How can a binder cover a surface where arginines and acidic residues sit beside leucines and aromatic rings? It must bury the oily groups while leaving the charges either partnered or in water. That is the challenge on these helices and loops of an OmpR/PhoB-type domain-containing protein from Kitasatospora.

Target sequence: MDRKEPVEQPQGPLTAFGGRLALDPDARTATVDGRAVPLTYQDVRGLRTLIELGEGLHDARDVLLYGWGAWTDPRELRYPMAVLRAKLGEPWWIVRDGDRYGLRPPGPPPSGRLPS

Starting nanobody: QVQLQESGGGLVQAGGSLRLSCAASGRTFSINVMGWFRQAPGKEREFVATIHLIYGSTYYTDSVKGRFTISRDNAKNTVYLQMNSLKPDDTAVYYCAALAKESTPDGNPYLKIYWGQGTQVTVSS

Predicted starting complex, target first:
Amino acid sequence: MDRKEPVEQPQGPLTAFGGRLALDPDARTATVDGRAVPLTYQDVRGLRTLIELGEGLHDARDVLLYGWGAWTDPRELRYPMAVLRAKLGEPWWIVRDGDRYGLRPPGPPPSGRLPS
Amino acid sequence: QVQLQESGGGLVQAGGSLRLSCAASGRTFSINVMGWFRQAPGKEREFVATIHLIYGSTYYTDSVKGRFTISRDNAKNTVYLQMNSLKPDDTAVYYCAALAKESTPDGNPYLKIYWGQGTQVTVSS
């Protein structure tokens, strides 16, 4: 059996939003608009899940089940998402609407409008 | 597109043990999580245990912690539920479940849960 086995998932780097967001699960590091962000094991699972579920908002039950295998109260996603959101850059990469969560890049990438 | 077949159910006395098996077939490459649910007479289907097929992490409902163990054999696309110290309250039809990520025709991902047919577990006092 080779890499087509259904129990093996791709473990390599993932990207989203034209590369503005990248995740290296083995290094447990995200890159956010060129800035490296160290992640815990739980942060990697959360970010990978949101990237793999795709754009838009996702039910917290789906996020918990897909990312952790957890069949539990959807409110248990609040803390992991709050931690991840803070690490990626407040307040705009992780969006929440009730019990739904998703990734959304803040507007256009930062320009050279800062003193340069 | 995924079929699940449970086995190992039966009648056992309280305090006894059973091991349930669930073999997945079909398009199993898309399955991330497998687990067990149960439905007792007159009750709604309830969560029992899950295992994440990539990370190996497990989750259990409170009433079975310390008594039930979920495990996997990835080469056989099979998960097991070892049930020890069985109680009459464990009597139920046990259903295997598999969580798969699939795509719409437009290429948008979504999650789908596949269910087995169920296997009866009866624990006599």

Numbering runs sequentially along each chain and follows no antibody scheme. All structures and outcomes here are computed predictions, untested by experiment.

## Round 1: position 111

Problem: What happens on mutating leucine 111 to glycine in the binder's CDR3 loop?

Solution: The result is a large predicted loss. Leu111 rests against the target's Leu53, Asp62 and Tyr66, whereas the variant cannot be placed reliably. Glycine probably leaves a hollow and loosens the loop.

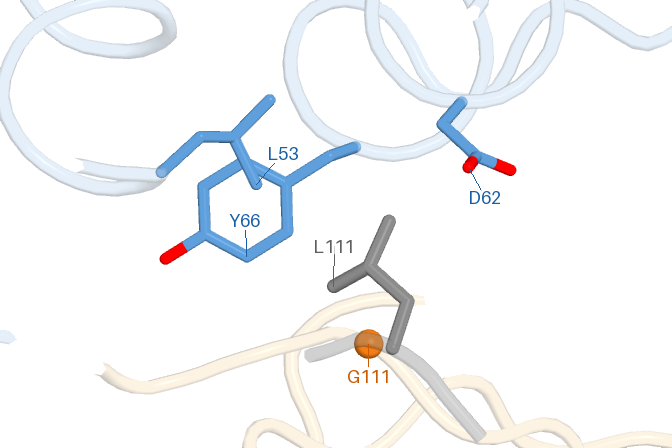
Leucine 111 (gray) to glycine (orange), overlaid on the earlier pose beside target Leu53, Asp62 and Tyr66 (blue). The close-ups each come from a single predicted structure, whose polar contacts are dashed; the text follows the consensus of the predictions, so the two can differ.

## Round 2: positions 52 and 55

Problem: How does CDR2 respond to histidine 52 to tyrosine with tyrosine 55 to lysine?

Solution: The pair is predicted to bind far worse. His52 hydrogen-bonds to the backbone of target Tyr66 and touches Trp68, while Tyr55 meets target Arg45 and Arg48. No dependable pose remains. Crowding at 52 or repulsion between lysine and the arginines could be responsible.

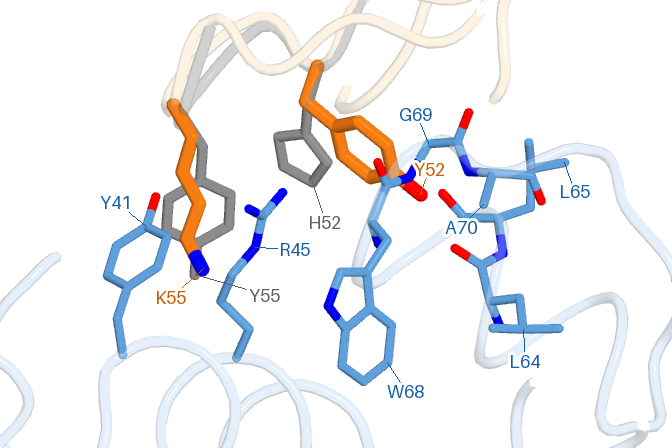
Histidine 52 to tyrosine and tyrosine 55 to lysine, overlaid on the earlier pose near target Arg45 and Trp68.

## Round 3: position 111

Problem: What about leucine 111 to tyrosine?

Solution: It greatly underperforms the starting design in silico. Its placement is uncertain, but the space beside target Leu53, Asp62 and Tyr66 seems to suit leucine's intermediate size.

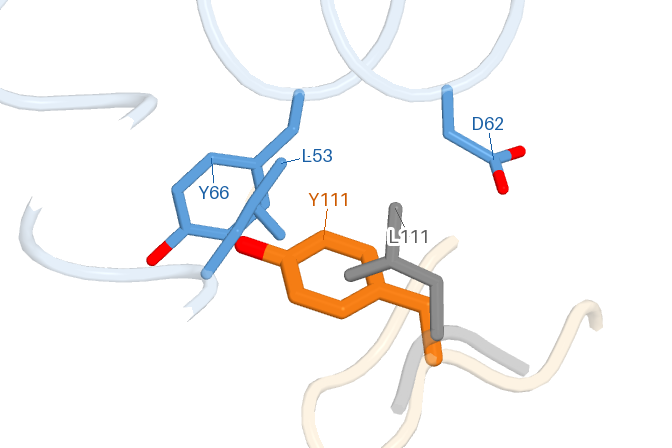
Leucine 111 to tyrosine, overlaid on the earlier pose beside target Leu53, Asp62 and Tyr66.

## Round 4: position 59

Problem: What follows from tyrosine 59 to asparagine in CDR2?

Solution: A predicted gain makes this the best design so far. Tyrosine leans on target Ala70, whereas asparagine hydrogen-bonds to the backbone of Trp68 and Gly69. The binder shifts, and its Val33 leaves target Leu65. Either the new bonds or removal of the bulky ring may help.

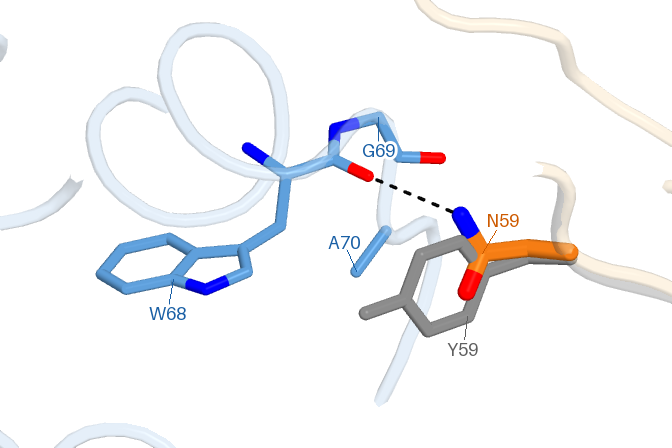
Tyrosine 59 to asparagine beside target Trp68, Gly69 and Ala70.

## Round 5: positions 102 and 113

Problem: How do glutamate 102 to leucine and isoleucine 113 to methionine fare in CDR3?

Solution: Together they outperform the best design so far in silico, and both carry forward. Residue 102 has no lasting target contact in either form, and both residues at 113 merely graze target Leu65 and Trp71. These contacts do not explain the gain, though a shifted pose brings binder Val33 against target Leu65 and binder Lys101 against target Glu52.

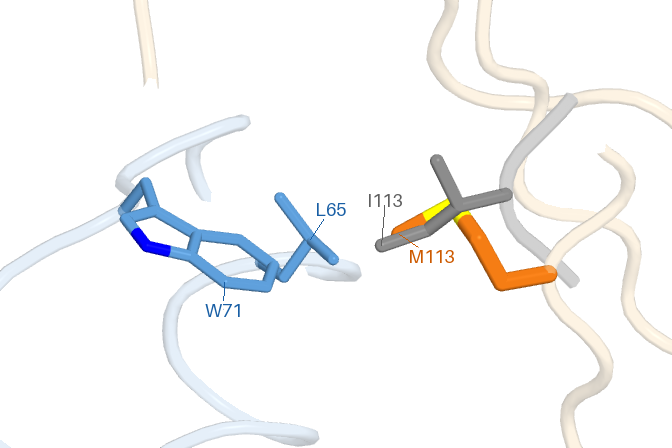
Isoleucine 113 to methionine near target Leu65 and Trp71.

## Round 6: position 101

Problem: What does lysine 101 to valine do in CDR3?

Solution: It is expected to reduce affinity sharply. Lysine lies against target Glu52 and Tyr66, but valine reaches only Tyr66. A long, positive side chain plausibly suits the acidic neighbor.

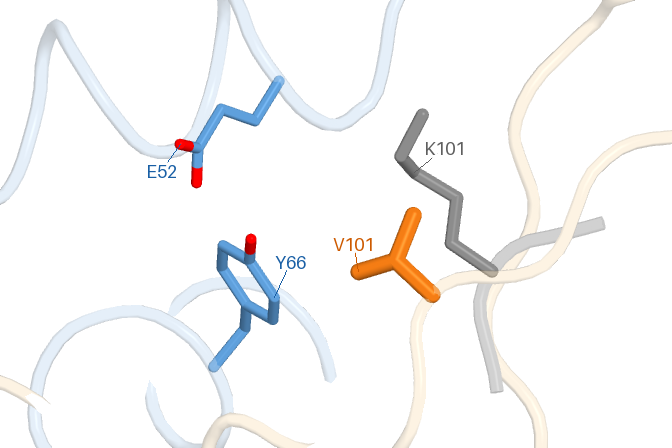
Lysine 101 to valine beside target Glu52 and Tyr66.

## Round 7: positions 54 and 57

Problem: What comes of pairing isoleucine 54 to tyrosine with serine 57 to glutamate in CDR2?

Solution: Predicted binding is about unchanged, and neither is kept. Residue 54 trades packing and a backbone hydrogen bond with target Gln9 for contact with Pro6 and a bond to Gln11. At 57, a salt bridge replaces the hydrogen bond to target Arg45. The pose moves, and binder Leu53 meets target Val7. New contacts may simply offset lost ones.

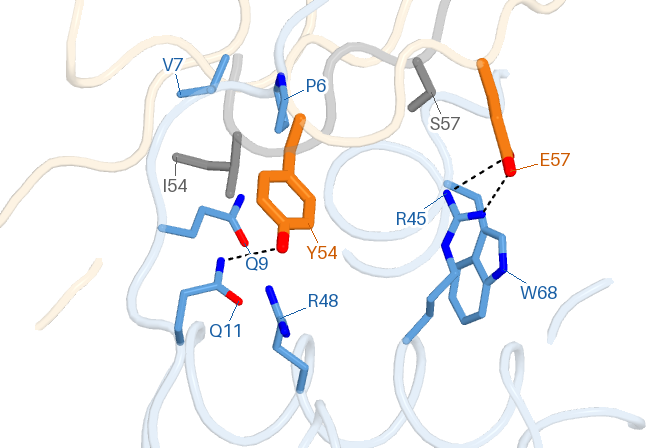
Isoleucine 54 to tyrosine and serine 57 to glutamate near target Pro6, Gln9, Gln11 and Arg45.

## Round 8: position 101

Problem: How does a charge reversal, lysine 101 to glutamate, turn out?

Solution: The variant is a far poorer predicted binder. In a shifted pose, glutamate touches and hydrogen-bonds to target Tyr66 but loses Glu52, perhaps through repulsion. Valine loses that contact too, suggesting that Tyr66 alone is not enough.

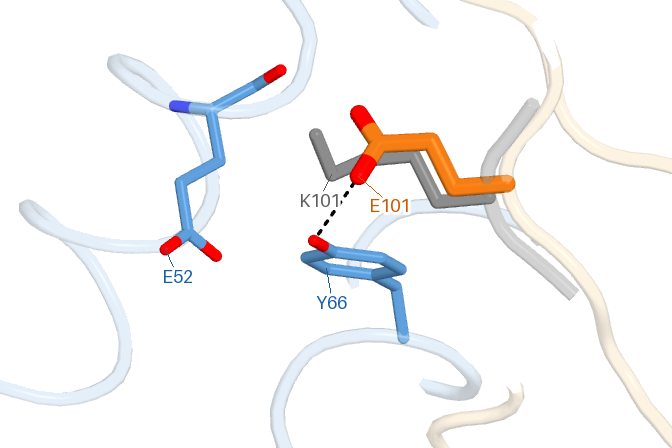
Lysine 101 to glutamate beside target Glu52 and Tyr66.

## Round 9: position 109

Problem: What is the effect of proline 109 to tryptophan in CDR3?

Solution: A large predicted loss follows. Proline sits against target Leu53, which tryptophan only brushes despite its size. Proline's rigid ring may also hold the loop in shape.

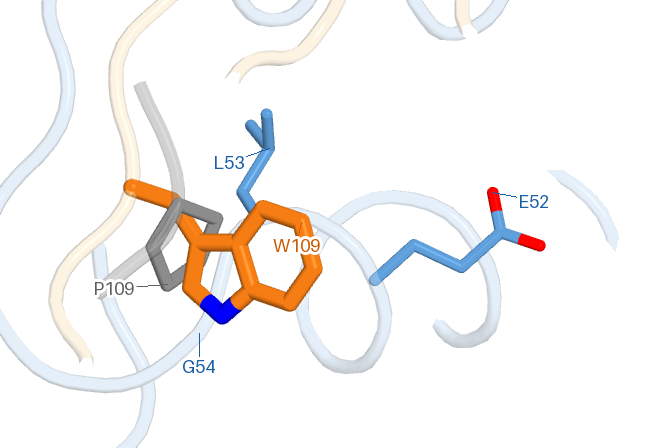
Proline 109 to tryptophan near target Glu52, Leu53 and Gly54.

## Round 10: positions 52 and 55

Problem: How do histidine 52 to leucine and tyrosine 55 to phenylalanine perform?

Solution: They underperform in silico. Leucine touches target Trp68 and Gly69 but lacks histidine's bond to the Tyr66 backbone. The ring at 55 moves from target Glu8 and Arg45 to Gln11 and Arg48. Binder Met113 settles on target Trp71, while binder Val33 leaves Gly69. Both mutations remove polar groups, and either could explain the loss.

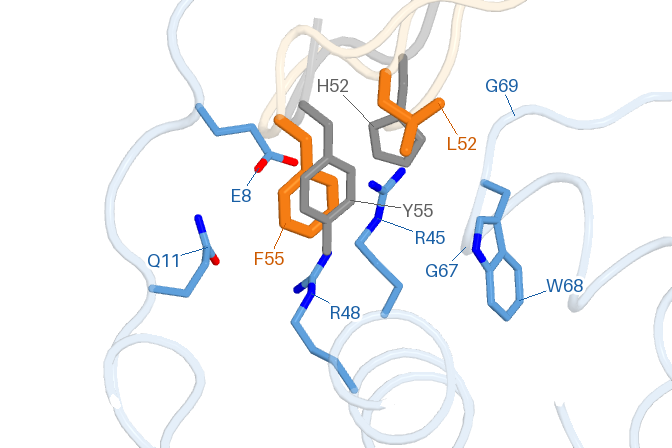
Histidine 52 to leucine and tyrosine 55 to phenylalanine near target Arg45, Arg48 and Trp68.

## Round 11: position 59

Problem: What changes with asparagine 59 to methionine?

Solution: Expected affinity stays about level, so Asn59 remains. Methionine exchanges the bonds to target Trp68 and Gly69 for packing along Ala70, Trp71 and Thr72. Those bonds thus appear replaceable by a flexible chain that follows the surface.

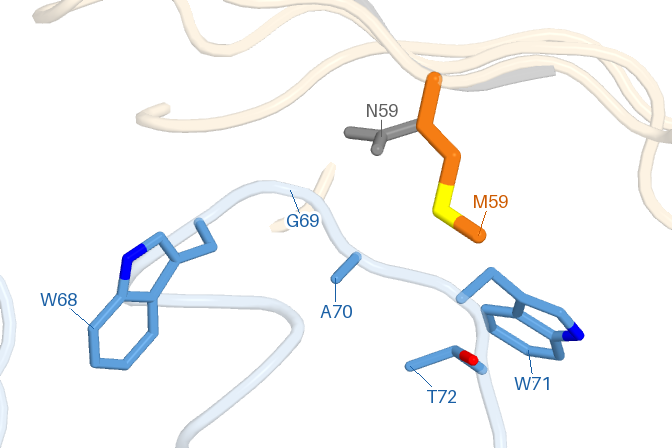
Asparagine 59 to methionine beside the target stretch from Trp68 to Thr72.

## Round 12: positions 52 and 59

Problem: What results from histidine 52 to asparagine with asparagine 59 to tyrosine?

Solution: The design is predicted to bind much worse. Asn52 loses histidine's bond to target Tyr66 and only skims its surroundings. Tyr59 touches target Ala70 in place of bonding to Trp68 and Gly69. This undoes round 4, so position 52 cannot take all the blame.

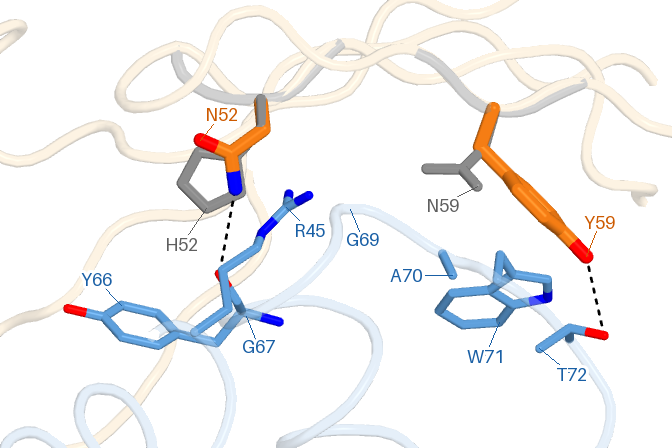
Histidine 52 to asparagine and asparagine 59 to tyrosine near target Tyr66 and Ala70, with the old binder overlaid on the new pose.

## Round 13: positions 50 and 55

Problem: How does CDR2 take threonine 50 to isoleucine with tyrosine 55 to glycine?

Solution: The pair is expected to reduce affinity greatly. Thr50 hydrogen-bonds to the backbone of target Gly69, and Tyr55 lies against target Glu8 and Arg45. The variant has no trustworthy pose, and the missing hydroxyl at 50, the missing ring at 55 or both may be why.

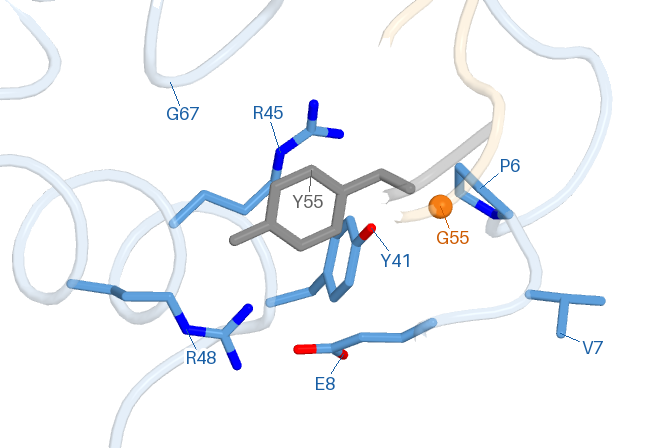
Tyrosine 55 to glycine, overlaid on the earlier pose near target Glu8, Tyr41 and Arg45.

## Round 14: position 54

Problem: What does isoleucine 54 to arginine bring?

Solution: It gives a better predicted binder and carries forward. Arginine gives up isoleucine's contacts with target Gln9, lies along Arg48 and forms a salt bridge with Glu52. That pairing seems to outweigh the nearby like charge of Arg48.

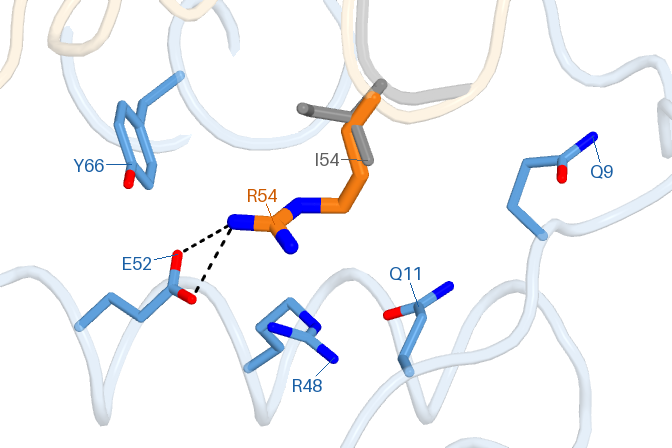
Isoleucine 54 to arginine near target Gln9, Arg48 and Glu52.

## Round 15: position 32

Problem: How does asparagine 32 to isoleucine fare in CDR1?

Solution: It roughly ties in silico and is not kept. Isoleucine still touches target Tyr66 but drops the hydrogen bond to its backbone. Binder Lys101 gains one to the backbone of target Glu52, possibly compensating.

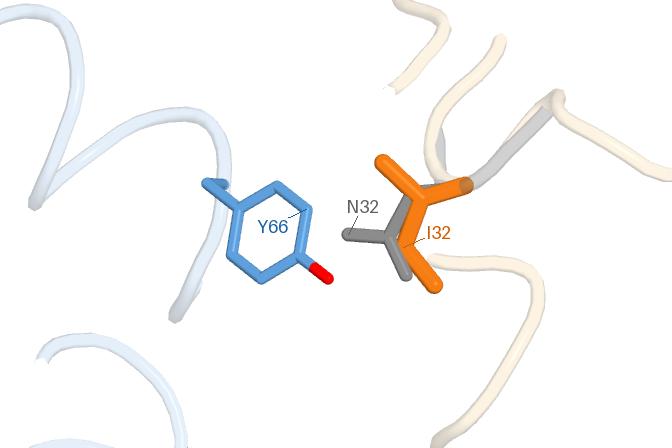
Asparagine 32 to isoleucine beside target Tyr66.

## Round 16: position 57

Problem: What follows from serine 57 to asparagine?

Solution: Predicted binding hardly moves, and Ser57 stays. Asparagine keeps the hydrogen bond to target Arg45 and adds one to the Trp68 backbone, which may only repay the cost of shedding water.

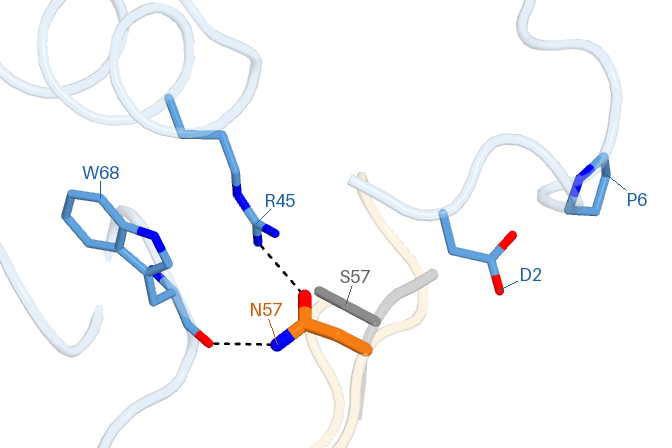
Serine 57 to asparagine near target Arg45 and Trp68.

## What the target wants

The best design overall combines tyrosine 59 to asparagine, glutamate 102 to leucine, isoleucine 113 to methionine and isoleucine 54 to arginine. It is predicted to bind far better than the start, with a confidently modelled interface.

Final sequence: QVQLQESGGGLVQAGGSLRLSCAASGRTFSINVMGWFRQAPGKEREFVATIHLRYGSTNYTDSVKGRFTISRDNAKNTVYLQMNSLKPDDTAVYYCAALAKLSTPDGNPYLKMYWGQGTQVTVSS

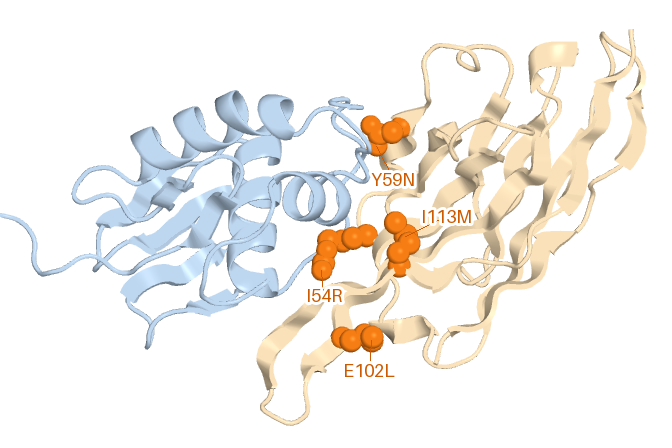
The final complex, with the target pale blue, the binder pale orange and mutated side chains as orange spheres.

The predictions favor compact nonpolar side chains over target Leu53, Leu65 and Tyr66, supplied by binder Val33, Leu99, Pro109 and Leu111, while framework Phe37 and Phe47 cover target Trp71. Binder Thr50, His52 and Asn59 offer hydrogen bonds to the target backbone from Tyr66 to Gly69, although methionine serves about equally at 59. Long, positive side chains at binder positions 54 and 101 suit target Glu52, and binder Tyr55 lays its ring against target Tyr41 and Arg45.

Binder positions 32 and 57 tolerate the replacements tried. The predictions disfavor glycine or tyrosine at 111, tryptophan at 109, and valine or glutamate at 101. They also argue against replacing Thr50, His52 or Tyr55, though that evidence comes only from paired mutations.